The target is an HTH tetR-type domain-containing protein.

Target sequence: MPKLVLPTRAIQVINTAIDLFHHRGFHVVGIDRIVKECEIPKATFYNYFHSKERFVEICLIVQKERLKEKVVSIAEYDCNTNVVDKLKKLYFFHTDLEGLYYLLFKAIFETKLTYSKAYQVAIKYRTWLINEIYSQLIKLKNDATFQDAKLFLYMIEGAIIQHLSSGQADDRESHWNMISNCLF

Starting minibinder sequence: FSLKDKRPLTPKERRKLQKILKLARALIAQYAEAAAILEARGDNPRLTQVIKERLAEIIEKAQDLEERLAQ

This is the structural model for those sequences.
Amino acid sequence: MPKLVLPTRAIQVINTAIDLFHHRGFHVVGIDRIVKECEIPKATFYNYFHSKERFVEICLIVQKERLKEKVVSIAEYDCNTNVVDKLKKLYFFHTDLEGLYYLLFKAIFETKLTYSKAYQVAIKYRTWLINEIYSQLIKLKNDATFQDAKLFLYMIEGAIIQHLSSGQADDRESHWNMISNCLF
Amino acid sequence: FSLKDKRPLTPKERRKLQKILKLARALIAQYAEAAAILEARGDNPRLTQVIKERLAEIIEKAQDLEERLAQ
Repeated sequence: MPKLVLPTRAIQVINTAIDLFHHRGFHVVGIDRIVKECEIPKATFYNYFHSKERFVEICLIVQKERLKEKVVSIAEYDCNTNVVDKLKKLYFFHTDLEGLYYLLFKAIFETKLTYSKAYQVAIKYRTWLINEIYSQLIKLKNDATFQDAKLFLYMIEGAIIQHLSSGQADDRESHWNMISNCLF
Repeated sequence: FSLKDKRPLTPKERRKLQKILKLARALIAQYAEAAAILEARGDNPRLTQVIKERLAEIIEKAQDLEERLAQ
């Protein structure tokens, strides 16, 4: 895949918009709000990004690349760290509602119809993440299956869902203990 | 290891599948509760639908495990 090459100013607009989408949603945040917050002319926005549809897709691509870099860092950073600790780091990294994953999780239910290319970016990351979890699980248990990895992802998504539905901080440590007792 | 396989499970295989079924049942309870809360609030029907779709997938997995363990 060719890398996105963007001017520093365009990256700053992307970062501002990621924050706005994260906290408010993809549909609520319009171009007028983004350009006001970034203090740029609307024409400059269109010169960089061409459309809101393309801009939302670019924001998710950028966030996905950031996510992949952190996940790879966790998996490879400390070759002496045991696999259970790596999986625990992945769990807590993805279940943080102020963290990098929440934007892509939100996209799964906000962008399917209106921003379909952005939706596909979120789905591609989800599939990539399942494969990363699987690659760690088979190091821990040689009989681990792809379905075990999907169940691990469901526990991540369940922790996010529980927080969103209850409106209170989740008990992520309790959920992690369930994962380790049942999958390992 | 295949859930479609009709051969008897070894004791080790049985214990593994029982643990996985326990996790699947916990996920079913969690997703069902979240769906009920969000549906009653009515403020995020898109999230509610995603939860229901994931719930259906997990229920199917649990049913496959139950069938295999009954053999």

All structures and binding effects described here are predicted by computer, and none has been measured in a laboratory.

Q: In trial 1, what do R46N, L47S and K61S, all in the binder's second helix, do to the starting sequence?

A: Computed binding goes down. Two positive side chains and a hydrophobic one become small and polar. Neither sequence can be placed reliably on the target, so no contacts explain the drop. The start remains the parent sequence, the best design so far and the basis for the next trial.

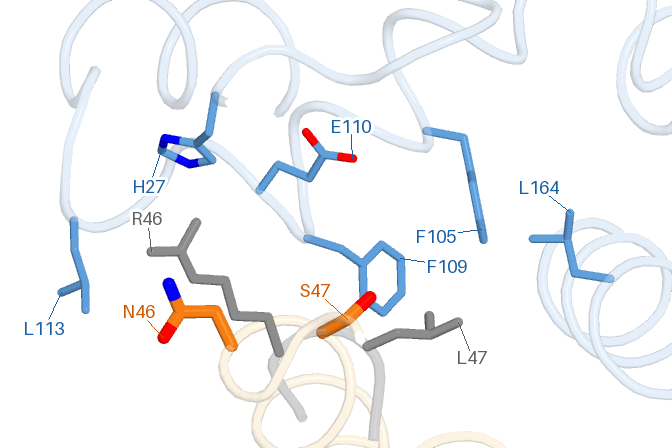
R46N and L47S near target His27, Phe109 and Leu164, with old side chains gray, new ones orange and target residues blue. Only one of the repeated predictions is pictured each time, with dashes for its possible hydrogen bonds; only those that persist from model to model count as bonds in the text.

Q: Trial 2 changes the first helix with K22M, L23V and Q30Y. What happens?

A: Computed binding falls. The mutations remove a charge, shorten a hydrophobic side chain and add an aromatic ring, but the binder's position stays too uncertain to show why this hurts. None is kept.

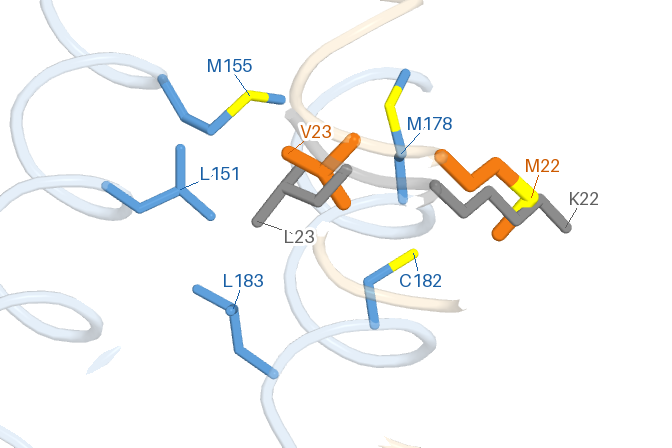
L23V and K22M with target Met155, Met178, Cys182 and Leu183.

Q: How does A34L, alone in the first helix, fare in trial 3?

A: It lowers computed binding. Leucine may be too bulky here, although without a dependable model of the complex that is only a guess. The parent sequence keeps Ala34.

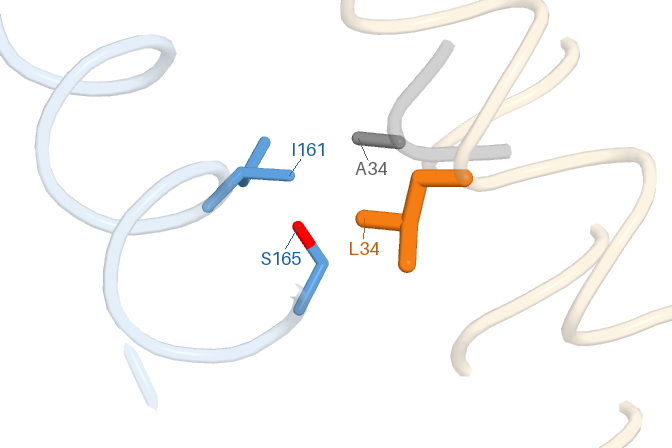
A34L beside target Ile161 and Ser165.

Q: Trial 4 combines L27Y and L38T in the first helix with R54E in the second. What is the result?

A: Computed binding drops, and the mutations are discarded. Two leucines give way to more polar residues and a charge is reversed. Again, no trustworthy arrangement emerges from which to read a cause.

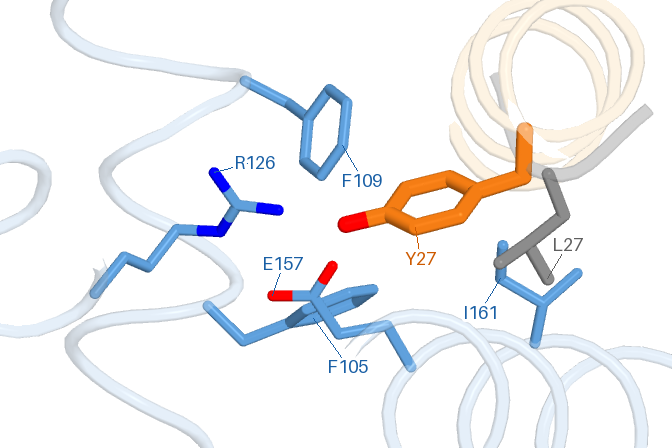
L27Y with target Phe105, Phe109, Arg126 and Glu157, the old binder overlaid on the new pose.

Q: What does K61I, in the second helix, do in trial 5?

A: Computed binding goes up sharply. The binder now settles into a well-defined position, with its Ile61 resting against target Gln147. A branched hydrophobic side chain probably suits this spot better than flexible, charged lysine, which is costly to shield from water. Serine also removes the charge in trial 1, alongside other mutations, but offers little surface for packing. K61I enters the parent sequence.

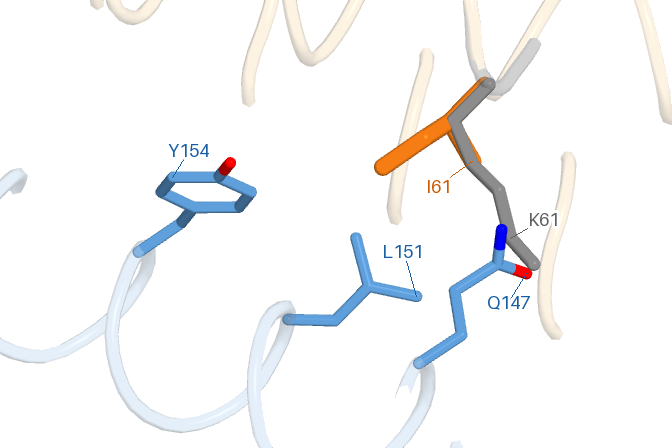
K61I with target Gln147, Leu151 and Tyr154.

Q: Trial 6 puts L23K, Q30M and Y31F into the first helix. How does it compare?

A: Computed binding goes far down, and the parent sequence stands. In the parent, binder Leu23 nestles among target Met155, Met178, Cys182 and Leu183. Binder Gln30 hydrogen-bonds to target Gln162 and the Gly158 backbone, while binder Tyr31 bonds to the backbone of target Tyr154 and Gly158. The variant has no reliable placement. A charge in a hydrophobic patch and the loss of hydrogen-bonding groups are both plausible causes.

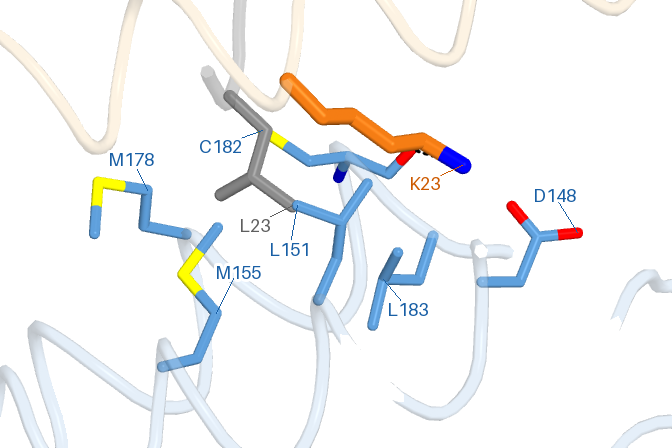
L23K with target Met155, Met178, Cys182 and Leu183.

Q: What follows when trial 7 makes only L23M in the first helix?

A: Computed binding falls steeply. Binder Met23 retains leucine's partners and also reaches target Leu151 and Ile179, while binder Lys16 gains a salt bridge to target Asp148. These contacts do not explain the loss, though flexible methionine may cost more to hold in place. Leu23 stays in the binder.

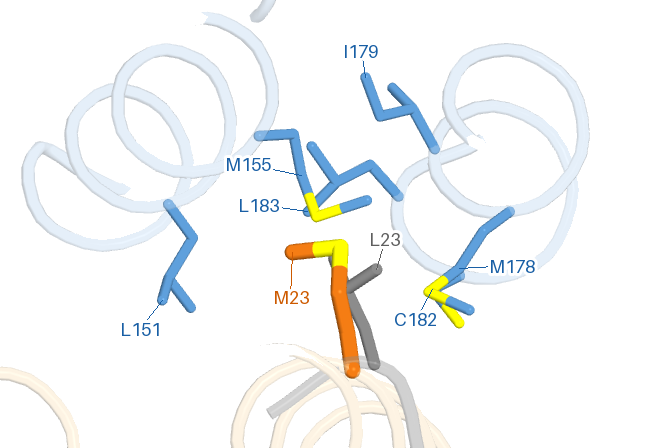
L23M among target Leu151, Met155, Met178 and Ile179.

Q: Trial 8 exchanges isomers in the second helix with I51L. What is the effect?

A: A large drop in computed binding rules it out. Both side chains lie against target Ile161, and binder Arg41 even adds a hydrogen bond to the backbone of target Leu164, so the contacts reveal no cause. The site may prefer a side chain that branches next to the backbone, as isoleucine does.

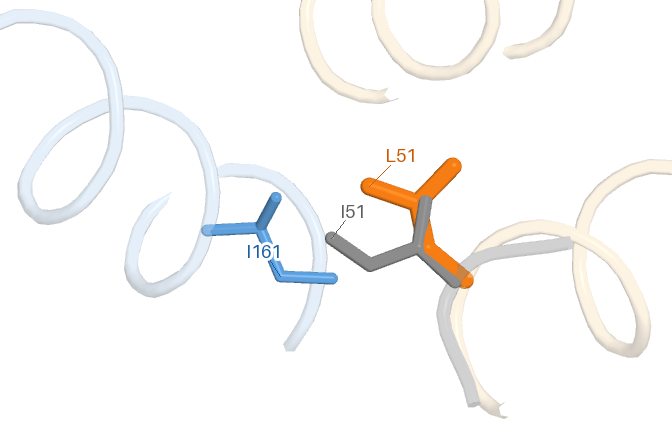
I51L beside target Ile161.

Q: In trial 9, what comes of R41D in the first helix with R54I and I58L in the second?

A: Together they send computed binding far down. Binder Arg41 hydrogen-bonds to the backbone of target Ser165, whereas the shorter aspartate finds no lasting partner. Binder Ile54 still touches target Tyr154 but lacks arginine's salt bridge to Glu157 and its close approach to the like-charged Arg126. Binder position 58 meets target Tyr154 either way, and binder Glu57 gains a salt bridge to target Lys150. No single mutation can be blamed, and the set is dropped.

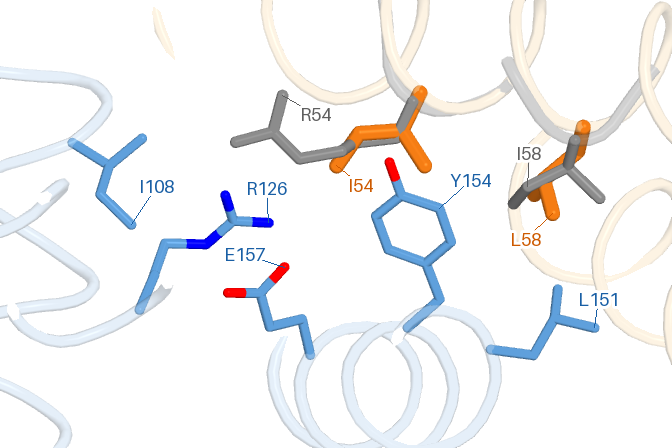
R54I and I58L with target Arg126, Tyr154 and Glu157.

Q: Trial 10 makes F1Y in the opening loop, A34M in the first helix and E57D in the second. How does it do?

A: Computed binding declines sharply, leaving the parent sequence unchanged. Each new residue adds something: binder Tyr1 hydrogen-bonds to target Asp148, Met34 reaches target Gln162, and Asp57 forms a salt bridge with target Lys150. However, the binder shifts, and its Lys16, Gln30 and Tyr31 lose contacts with target Asp143, Gly158 and Ile161, respectively. Crowding at binder position 34 would agree with trial 3, but is not isolated here.

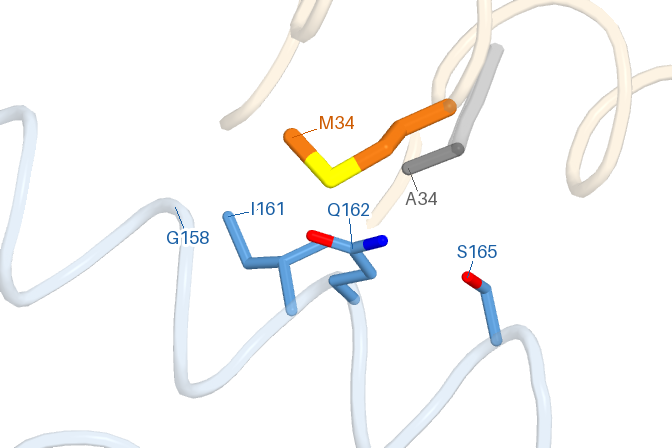
A34M with target Gly158, Ile161, Gln162 and Ser165.

Q: What about trial 11, with F1V in the loop, L23W in the first helix and I61Q in the second?

A: Computed binding plunges, so nothing carries forward. The binder no longer has a clear resting place. Its Phe1 only grazes target Thr145 in the parent, making the other mutations likelier causes: tryptophan may overfill the patch around target Met155 and Met178, and glutamine replaces the helpful isoleucine beside target Gln147 with a polar group.

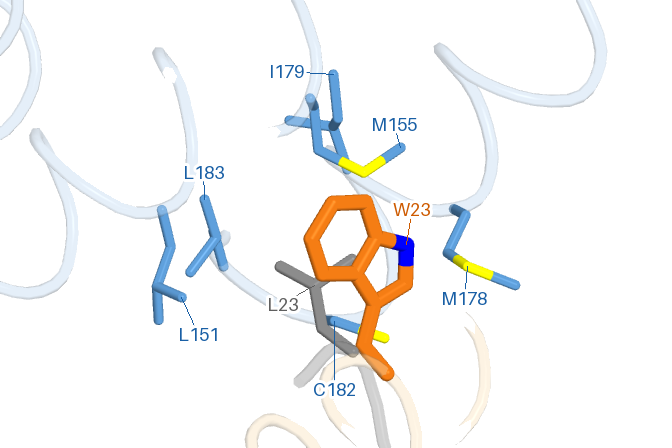
L23W with target Met155, Met178 and Leu183, the variant overlaid on the earlier design's pose.

Q: Trial 12 joins Q30H in the first helix to R46W and R54Q in the second. Which way does it go?

A: Computed binding goes down heavily, and the variant is set aside. In the parent sequence, Gln30 hydrogen-bonds to target Gly158 and Gln162, Arg46 leans on target Phe109, and Arg54 pairs with target Glu157. Disturbing these sites together may remove too much support, but the new complex is too uncertain to tell which matters most.

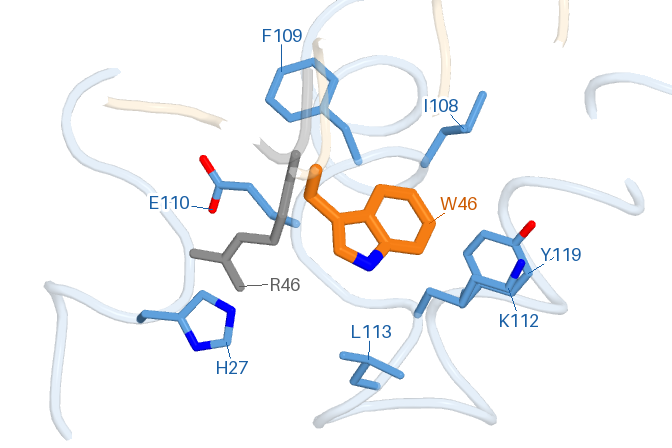
R46W near target His27, Phe109 and Glu110.

Q: How does the first-helix mutation L27F perform in trial 13?

A: It cuts computed binding severely. Binder Leu27 fits against target Tyr154 and Met155, and with phenylalanine no convincing placement remains. Both residues are hydrophobic, which suggests that the larger, rigid ring has an unsuitable shape. The leucine is retained.

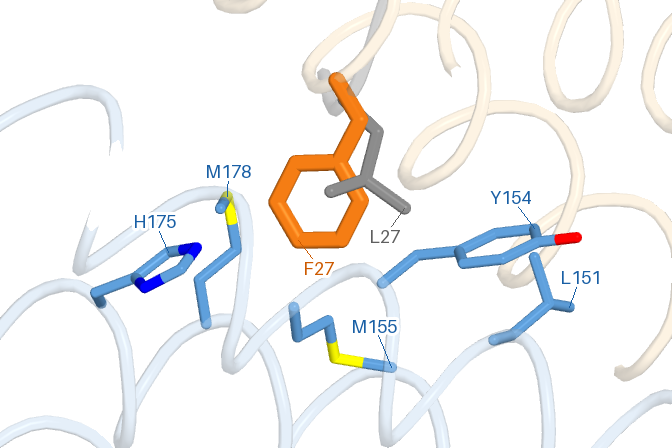
L27F with target Leu151, Tyr154 and Met155.

Q: Trial 14 makes I20V and K22I in the first helix and D64E in the second. What is the outcome?

A: Computed binding goes up. Binder Lys22 has no consistent partner, whereas Ile22 lies against target Cys182, plausibly extending the hydrophobic interface. Binder Val20, like the isoleucine it replaces, touches the target only lightly, and the longer Glu64 just reaches target Gln147. Binder Lys16 also moves its salt bridge from target Asp143 to Asp148. The credit cannot be divided, and all three mutations join the parent sequence.

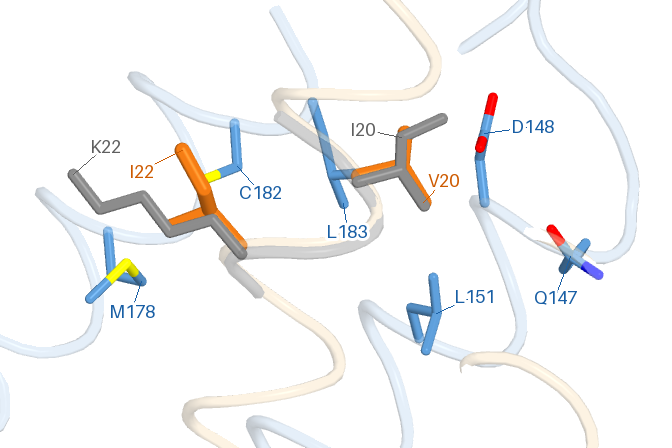
I20V and K22I with target Asp148, Leu151, Cys182 and Leu183.

Q: In trial 15, what do V20M and Y31Q in the first helix do together with E57L in the second?

A: They bring computed binding far down and are not kept. In the parent, binder Tyr31 lays its ring against target Tyr154, Gly158 and Ile161 while hydrogen-bonding to the backbone there, and binder Glu57 bonds to target Tyr154. Glutamine lacks the ring, and leucine's side chain cannot hydrogen-bond. Either could matter, as could the larger methionine, but the variant cannot be positioned with any certainty.

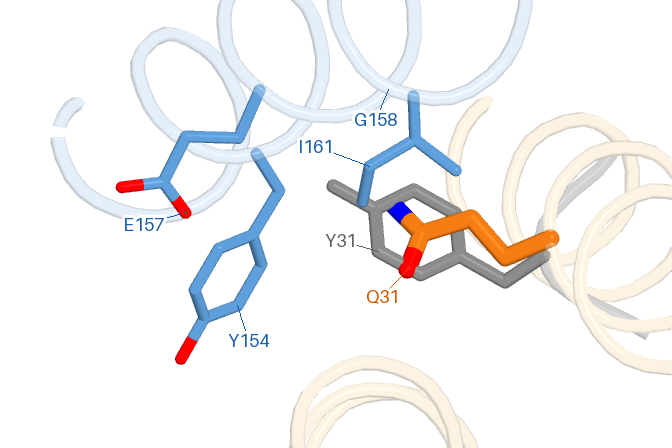
Y31Q with target Tyr154, Gly158 and Ile161.

Q: Trial 16 brings K16H to the first helix and I51V and R54I to the second. How does it fare?

A: Computed binding rises, making this the parent sequence. Binder His16 trades lysine's salt bridge with target Asp148 for a hydrogen bond and sits against target Lys141, Asp143 and Leu183. Binder Val51 preserves both the contact with target Ile161 and the branching next to the backbone. Binder Ile54 stays on target Tyr154, giving up the Glu157 salt bridge but perhaps relieving repulsion from target Arg126. Elsewhere, binder Val20 and Ala24 settle onto target Leu183 and Leu151, while binder Gln30 loses its bond to target Gln162. R54I also appears in the unsuccessful trial 9, a reminder that a group's outcome need not reflect each member.

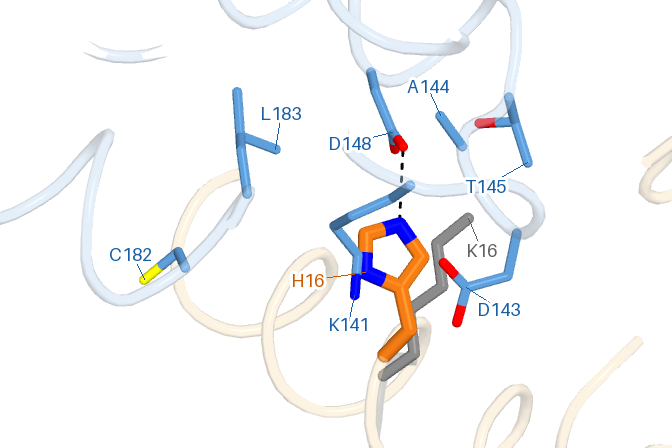
K16H with target Lys141, Asp143, Asp148 and Leu183.

Q: What happens in trial 17, with R41S in the first helix and R46D and E64S in the second?

A: Computed binding holds about level, and the parent sequence is retained. Binder position 41 loses its hydrogen bonds to target Leu164 and Ser165, position 46 those to target His27 and Glu110, and position 64 its bond to target Gln147. Binder Asp46 still touches target Phe109. The lost bonds may be worth little because water can replace them, or the mutations may offset one another.

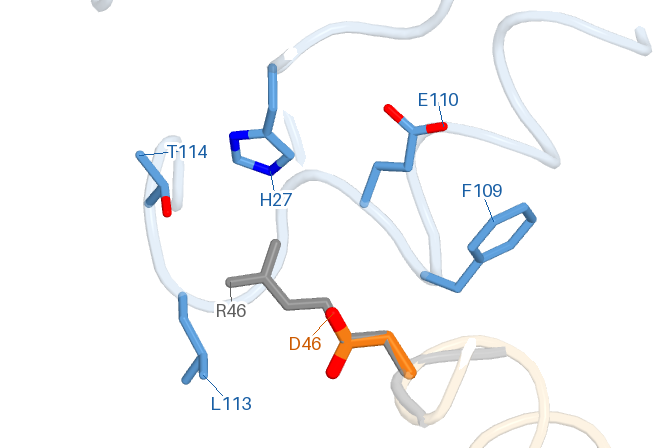
R46D near target His27, Phe109 and Glu110.

Q: Trial 18 combines Q30D in the first helix with R46L and I61W in the second. What is the effect?

A: Computed binding goes down, so these are not adopted. Binder Asp30 loses glutamine's hydrogen bond to the target Gly158 backbone and only brushes target His175. Binder Leu46 stays against target Phe109 without arginine's hydrogen bonds. Binder Trp61 meets target Gln147 and Leu151 but, unlike isoleucine, misses Lys150. Since trial 17 tolerates losing binder Arg46, positions 30 and 61 are the likelier sources of the drop.

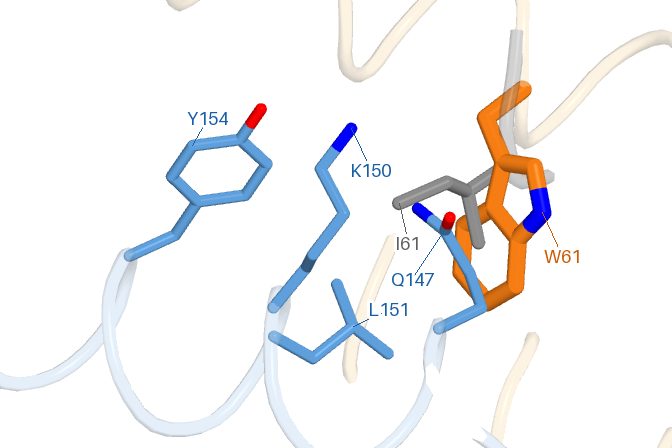
I61W with target Gln147, Lys150, Leu151 and Tyr154.

The best design overall comes from trial 16, with computed binding far above the start. It carries K16H, I20V, K22I, I51V, R54I, K61I and D64E.

Final sequence: FSLKDKRPLTPKERRHLQKVLILARALIAQYAEAAAILEARGDNPRLTQVVKEILAEIIEIAQELEERLAQ

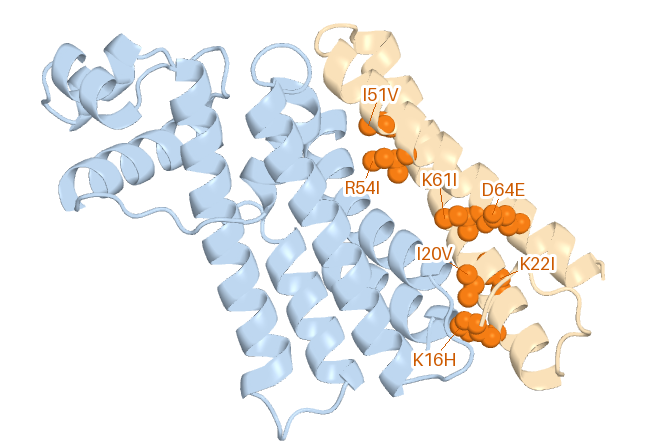
The whole final complex, with the target pale blue, the binder pale orange and side chains that differ from the start as orange spheres.

Against this target, the predictions favor two helices bearing closely fitted aliphatic side chains. The clearest evidence supports binder Ile61 against target Gln147, Lys150 and Leu151, binder Leu23 among target Met155, Met178, Cys182 and Leu183, and binder Leu27 against target Tyr154 and Met155. Binder position 51 appears to suit isoleucine or valine beside target Ile161.

Grouped mutations give more tentative support to binder Tyr31 and Gln30, which hydrogen-bond to the target backbone around Gly158. The same caution applies to binder His16 near target Asp148, Ile22 on target Cys182 and Ile54 on target Tyr154. The hydrogen bonds from binder positions 41, 46 and 64 seem dispensable.

The predictions argue against extra bulk at binder positions 27 and 34 and, less directly, against charged or polar residues at 23 and 61. They also warn against assuming that a similar side chain is safe: L23M, L27F and I51L each lower computed binding sharply, so shape appears to matter more here than simply touching more of the target.